# A nanobody against the endoribonuclease YoeB

The starting design is a 121-residue nanobody (VHH) modelled against YoeB from Ligilactobacillus. Every structure and binding effect described here is a computational prediction, not a measurement.

Target sequence: MKLNVTFTTNAWNQMTEVIRTDKRMAKQVIKLIDDTVRNPFSGLGKPEPLKMELQGFWSKRVDKKNRMVYRVTSEAIEIIAIKGHYE

Starting nanobody: EVQLVESGGGLVQPGGSLRLSCAASGRTSGIDAMGWFRQAPGKGRELVASILSDTGSPYYPDSVEGRFTISRDNAKRMVYLQMNSLRAEDTAVYYCAALEILPGGKYPLYWGQGTQVTVSS

Folding the sequences together gives this model.
């Protein structure tokens, strides 16, 4: 099943900043998104469900400092952040 | 900063319905999601519904799926929780919450005061 990719305004602003300033991270995010549409709950980035206040969201590692935070619907992955690391 | 006030809680029989309301005031710009959490005595808070501000996409955990519906009215700055087919295990204090995503991996949550829902015959 193919899932669409949706960026929130916040996530898209982060992505455009990353594309402009950090091409290696941009490539990693794209690779991670491509994998996530095929494997929303497994695969690259050590996926984990978030808990407590962020229940319903998932996290995959972009790099040591950054995580992609997203939700999965029947039609899409909805990306809410790609920079920063929620603890 | 955003302030949240819940209303609509009460006593209801099993199988009944109840609609909770959450009024948002103050700063609502920058809020990335709104949601409802509940806390039963002796338990932690758990999410029962949320809605993304940008997409309007709802999320429900399995325990309430098909029974609860989150909705919003942006003009009135209101978020609602329609609860149907209520069960005794739905008894809890229900809290409205707002999520903001900030630079540096900060995800502050803002909470209302809570409203009691009691499901009992």
């Amino acid at each position: 099943m193919k899932l669409n990719v949706t960026f929130t305004t916040n996530a898209w602003n982060q992505m455009t900043e990353v594309i402009r300033t950090d091409k290696r991270m941009a490539k990693q995010v794209i690779k991670l998104i491509d994998d996530t549409v095929r494997n929303p709950f497994s695969g690259l980035g050590k996926p984990e469900p978030l808990k407590m206040e962020l229940q319903g969201f998932w996290s995959k590692r972009v790099d040591k400092k950054n995580r992609m935070v997203y939700r999965v619907t029947s039609e899409a992955i909805e990306i809410i952040a790609i920079k920063g690391h929620y603890e | 900063e955003v302030q949240l006030v819940e209303s609509g809680g009460g006593l209801v029989q099993p199988g009944g319905s109840l609609r909770l309301s959450c009024a948002a005031s103050g700063r609502t710009s920058g809020i990335d999601a709104m949601g409802w959490f509940r806390q039963a005595p002796g338990k932690g808070r758990e999410l029962v519904a949320s809605i993304l501000s940008d997409t309007g996409s709802p999320y429900y955990p399995d325990s309430v799926e098909g029974r609860f519906t989150i909705s919003r009215d942006n003009a009135k700055r209101m978020v609602y929780l329609q609860m149907n087919s209520l069960r005794a295990e739905d008894t809890a204090v229900y809290y409205c919450a707002a999520l903001e995503i900030l630079p540096g991996g900060k995800y502050p949550l803002y909470w209302g005061q809570g409203t009691q829902v009691t499901v009992s015959s």

Numbering is sequential along each chain, with no antibody scheme. The nanobody's CDR2 lies across target strand residues F57, R71, E78 and I80 and reaches T8 and T9. CDR3 touches target E53, L54, F57, I80 and Y86, while framework residues F37 and L47 rest on target E53 and Q55.

All substitutions are in the nanobody. Each variant is built on and compared with the template, meaning the best design so far.

## D54N and Y107W

D54 in CDR2 packs on target T8 and hydrogen-bonds to T9, while Y107 in CDR3 rests on target L54 and Y86. The variant ranks worse. W107 adds target V69, but N54 trades the T9 bonds for one to the target's F7 backbone. Losing a carboxylate suited to T9 may be the cost, though the tryptophan could also contribute.

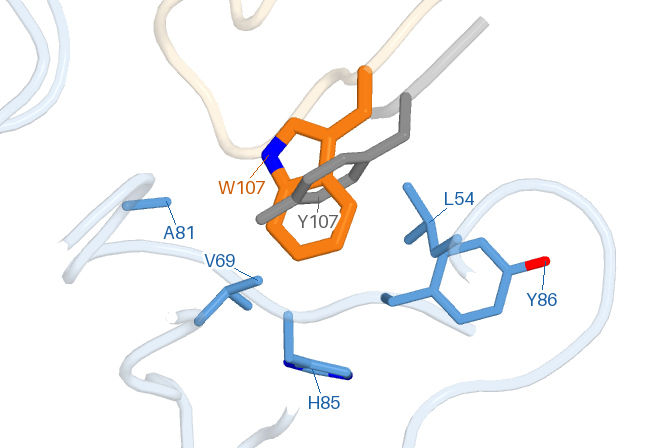
Y107W near target L54, V69 and Y86, with the old side chain gray, the new one orange and target residues blue. Throughout, dashed lines are the polar contacts of just the one model drawn; the text goes by what most predictions agree on, which may be fewer bonds.

## I101V and P103S

In CDR3, I101 packs on target I80, and P103 has no steady contact. This pair ranks better and becomes the template. V101 packs on target N10 instead, and S103 also lacks a steady partner. A smaller side chain or a backbone freed of proline may help the loop settle.

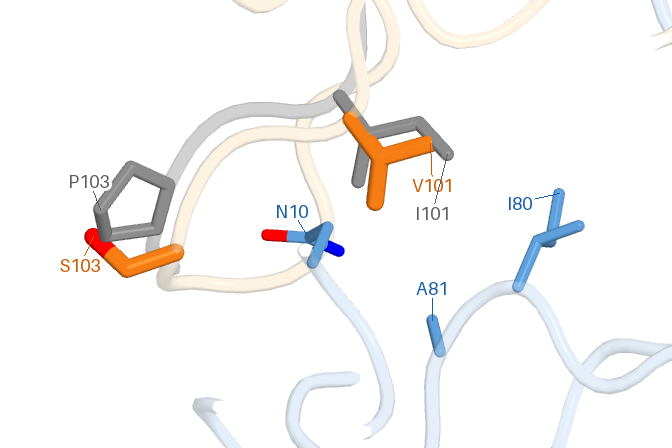
I101V and P103S with target N10, I80 and A81.

## G105F and Y107G

G105 grazes target G84, H85 and Y86, and Y107 packs on target L54 and Y86. The result ranks worse. Neither new residue holds a contact, and V101 leaves target N10. Nanobody K106 picks up target Y86, but apparently cannot replace the tyrosine ring.

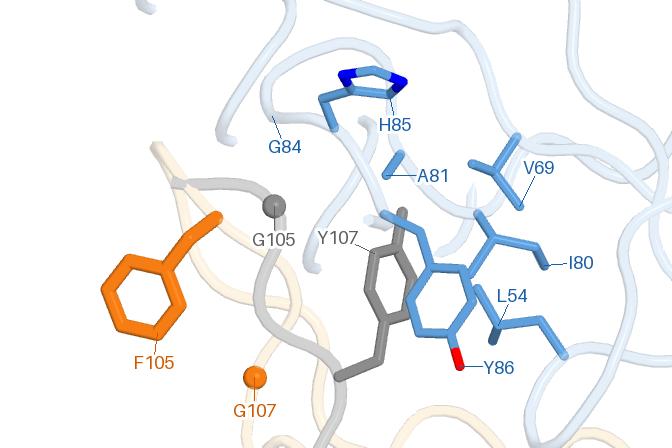
Y107G and G105F near target L54, G84, H85 and Y86.

## S57T and Y107S

S57 in CDR2 hydrogen-bonds to target R71 and E78, while Y107 covers target L54 and Y86. Again the variant ranks worse. T57 keeps the E78 bond and its backbone bond to R71, but loses the side-chain bond to R71. S107 only skims the tyrosine's partners, so lost packing is a likely cause.

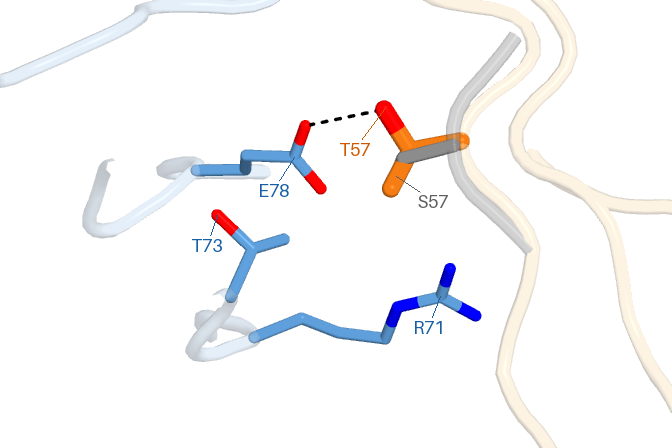
S57T beside target R71, T73 and E78.

## Y59N and Y107V

Y59 in CDR2 lies on target Q55, G56 and R71, and Y107 on target L54 and Y86. With both replaced, the design ranks far worse. No reliable pose emerges, perhaps because two broad aromatic contacts go at once.

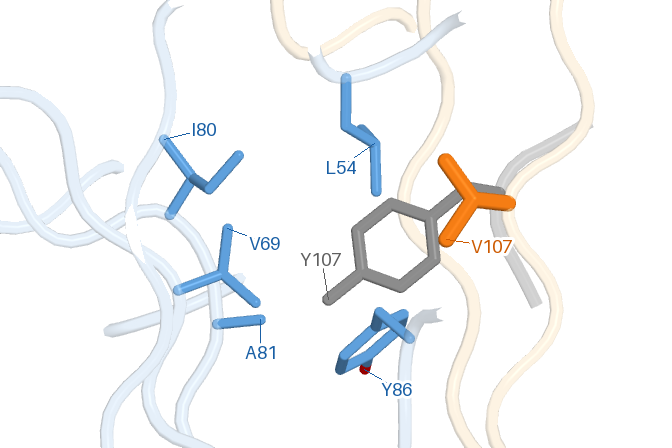
Y107V with target L54, V69 and Y86.

## S50W and S57L

Both CDR2 serines hydrogen-bond to target R71, and S57 also to E78. The combination ranks far worse. W50 packs on target F57 and L57 on target E78, but of the serines' bonds only the backbone one to R71 survives. These charged target residues seem to prefer small hydroxyl partners over hydrophobic bulk.

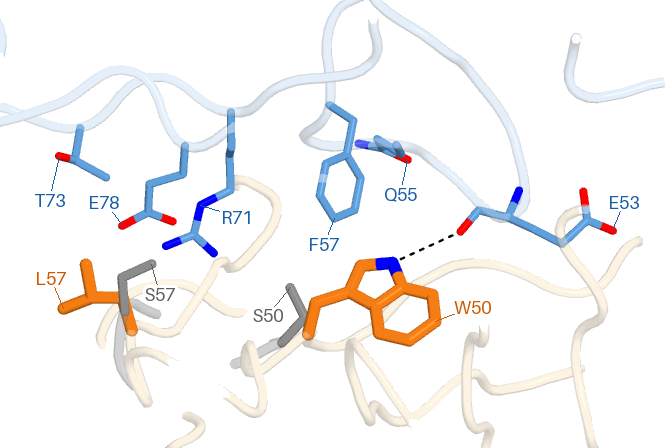
S57L and S50W around target F57, R71 and E78.

## L99G and G105R

L99 in CDR3 packs on target L54 and F57, and G105 sits lightly against target G84 to Y86. This variant ranks far worse. Neither replacement finds a steady partner, the pose shifts, and Y107 loses target Y86. Removing the leucine may leave a gap, or the arginine may disturb the loop.

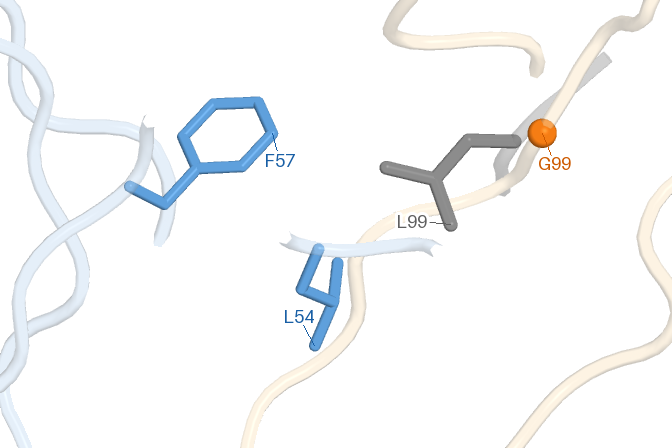
L99G beside target L54 and F57.

## P58T and V101I

P58 in CDR2 brushes target R71, and V101 packs on target N10. The ranking is about the same. T58 remains peripheral, I101 returns to target I80, and Y59 gains a hydrogen bond to target Q55. Valine thus seems dispensable here, hinting that P103S contributed to the earlier gain, unless P58T is compensating.

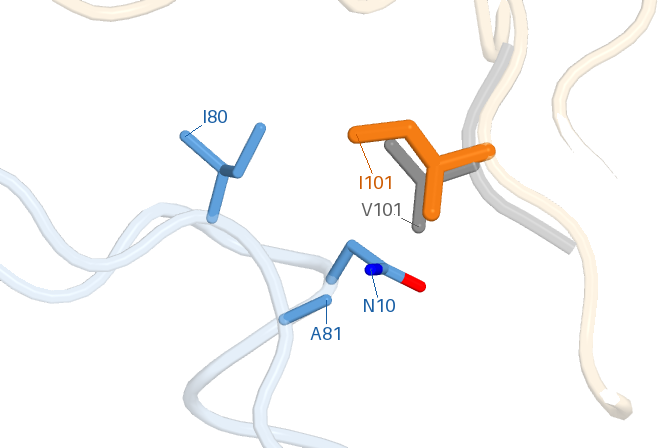
V101I among target N10, I80 and A81.

## Y59N and G105L

Y59 spans target Q55, G56 and R71, while G105 skims target G84 to Y86. The pair ranks far worse. N59 retains only R71, L105 makes little contact, and nanobody T55 loses its bond to target E78. Both Y59N variants fare badly, which points to the missing ring without isolating it.

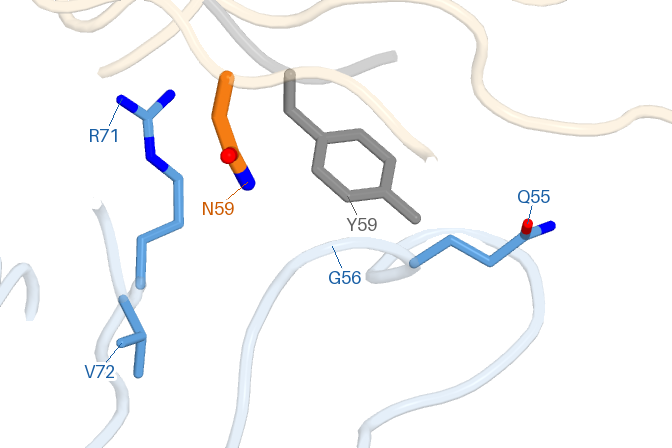
Y59N against target Q55, G56 and R71.

## L52D and Y59S

L52 in CDR2 packs on target F57, R71 and E78, and Y59 on target Q55, G56 and R71. The design ranks far worse, with no dependable pose. Aspartate would put a charge near the target's F57 ring and acidic E78, while serine would give up the tyrosine's packing.

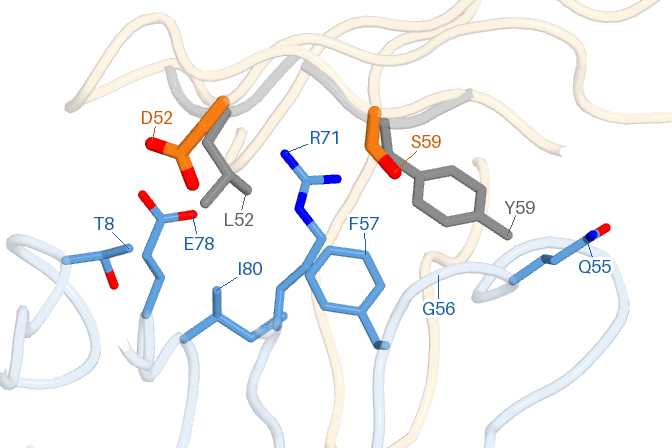
L52D and Y59S laid onto the template's pose, with target Q55, F57, R71 and E78.

## P58T and L109E

P58 lightly touches target R71, and L109 in CDR3 packs on target E53. Together the substitutions rank worse. E109 still meets E53, now bringing like charges close, and L99 loses target F57. Since P58T appeared earlier without a net penalty, repulsion is the likelier cause.

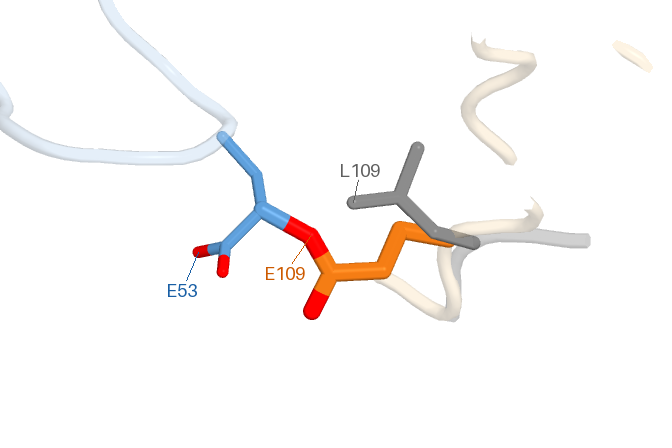
L109E next to target E53.

## V101I and L109E

V101 contacts target N10, and L109 contacts target E53. This version ranks far worse. I101 packs on target I80 and Y86, E109 again crowds E53, and T55 loses its bond to target E78. Repulsion fits both L109E variants, though the contacts do not explain the larger drop here.

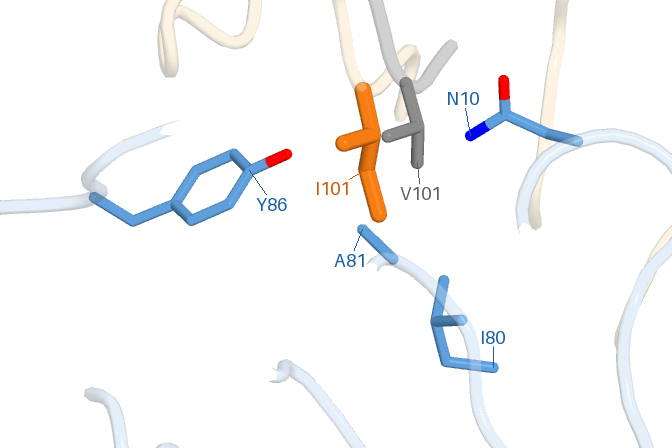
V101I with target N10, I80 and Y86.

## L52F and G104V

L52 sits on target F57, R71 and E78, and G104 in CDR3 grazes target G84 and H85. The outcome ranks far worse. V104 packs widely, including on target R67, V69 and K83 to Y86, and forms a backbone bond with K83. However, F52 leaves target F57, and D54 loses target T8 and T9. The added bulk may displace CDR2, outweighing the new contacts.

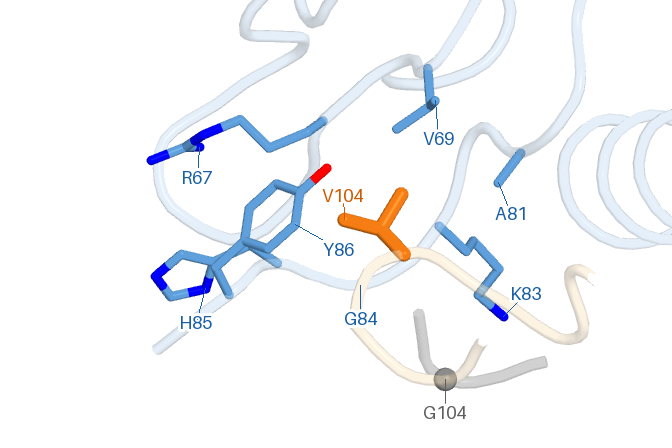
G104V with the old binder laid onto the new pose, near target R67, V69, K83 and Y86.

## D54E and L109F

D54 packs on target T8 and hydrogen-bonds to T9, while L109 touches target E53. The variant ranks better and is the new template. E54 keeps those contacts and adds packing on T9, and F109 spreads across target E53, L54 and Y86. In CDR1, G30 and D32 gain hydrogen bonds to target N10, although L99 loses target L54 and F57. The longer acid, the broader ring or both may account for the gain.

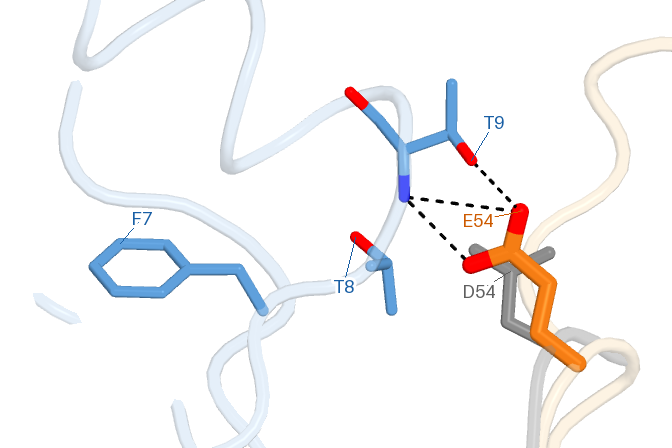
D54E beside target F7, T8 and T9.

## V101I and G104Q

V101 now packs on target A81 and bonds to N10 through its backbone, while G104 has no steady contact. These substitutions rank worse. I101 moves to target I80, Q104 barely reaches target G84, and CDR1 lets go of target N10. L99 regains its packing, apparently too little to compensate.

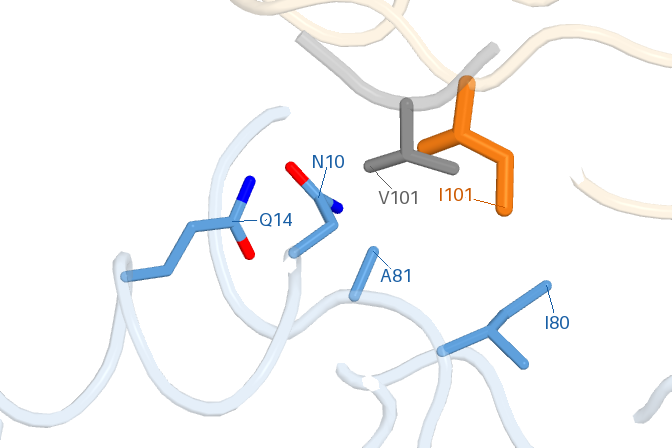
V101I near target N10, Q14, I80 and A81.

## V101I and K106G

V101 holds target N10 and A81, and K106 in CDR3 has no steady partner. This pair also ranks worse. I101 packs on target I80 and A81, G106 makes no steady contact, and both position 101 and CDR1 lose target N10. The repeated loss suggests that isoleucine, tolerated earlier, disrupts this template's arrangement around N10.

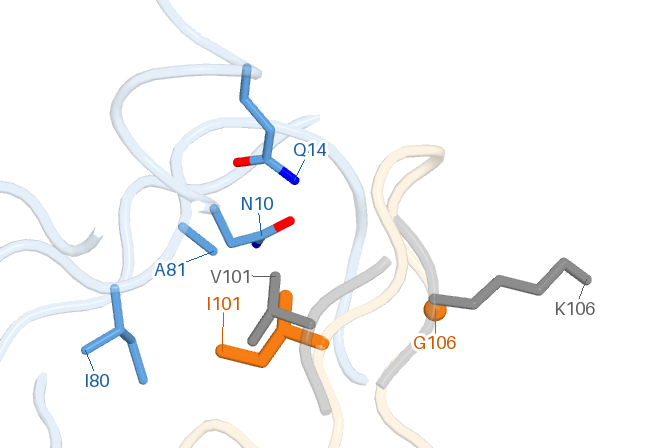
V101I and K106G with target N10, I80 and A81.

## I51Q and L52Y

In CDR2, I51 barely contacts target R71, while L52 packs on target F57, R71, E78 and I80. The variant ranks far worse and has no trustworthy pose. Tyrosine may be too large here, as phenylalanine may have been, or glutamine may unsettle the nanobody's own packing.

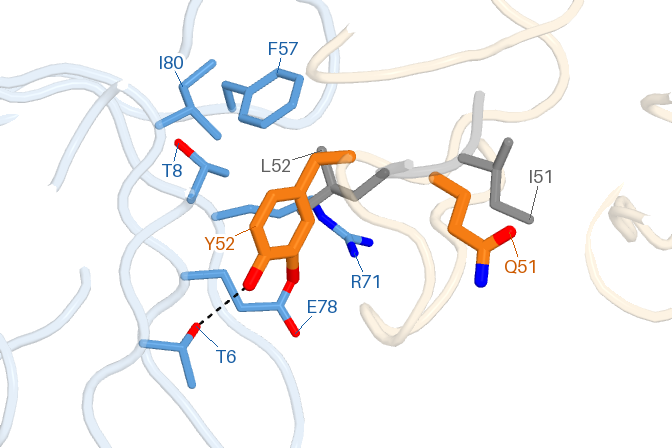
L52Y and I51Q near target F57, R71, E78 and I80.

## The final design and what YoeB favors

The best design carries D54E, I101V, P103S and L109F. It ranks better than the start, and its interface is predicted with confidence.

Final nanobody: EVQLVESGGGLVQPGGSLRLSCAASGRTSGIDAMGWFRQAPGKGRELVASILSETGSPYYPDSVEGRFTISRDNAKRMVYLQMNSLRAEDTAVYYCAALEVLSGGKYPFYWGQGTQVTVSS

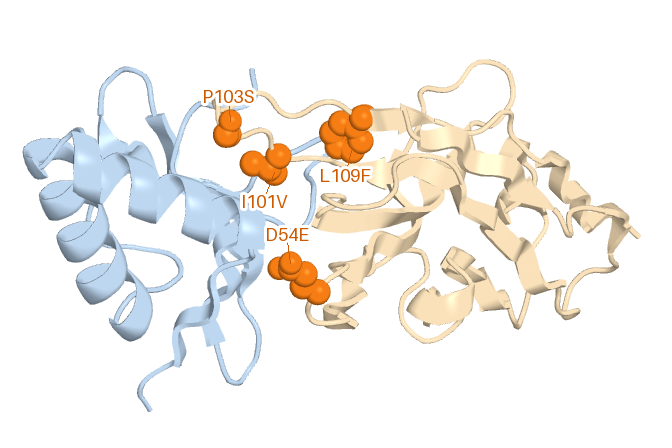
The final complex, with the target pale blue, the binder pale orange and side chains that differ from the start as orange spheres.

Substitutions came in pairs, so single-position preferences are inferences. In CDR2, the predictions favor serines at 50 and 57 for target R71 and E78, leucine at 52 on target F57 and I80, an acid at 54 for target T9, and tyrosine at 59 over target Q55 and G56. In CDR3, they favor tyrosine at 107 and phenylalanine at 109 around target Y86 and L54. Valine at 101, carried with serine at 103, suits the final arrangement in which CDR1 also holds target N10.

The predictions disfavor an acid beside target E53, a charge or ring at 52, hydrophobic bulk at 50 and 57, and smaller residues at 59 or 107. No variant replacing the glycines at 104 or 105 ranks better, even when it adds contacts.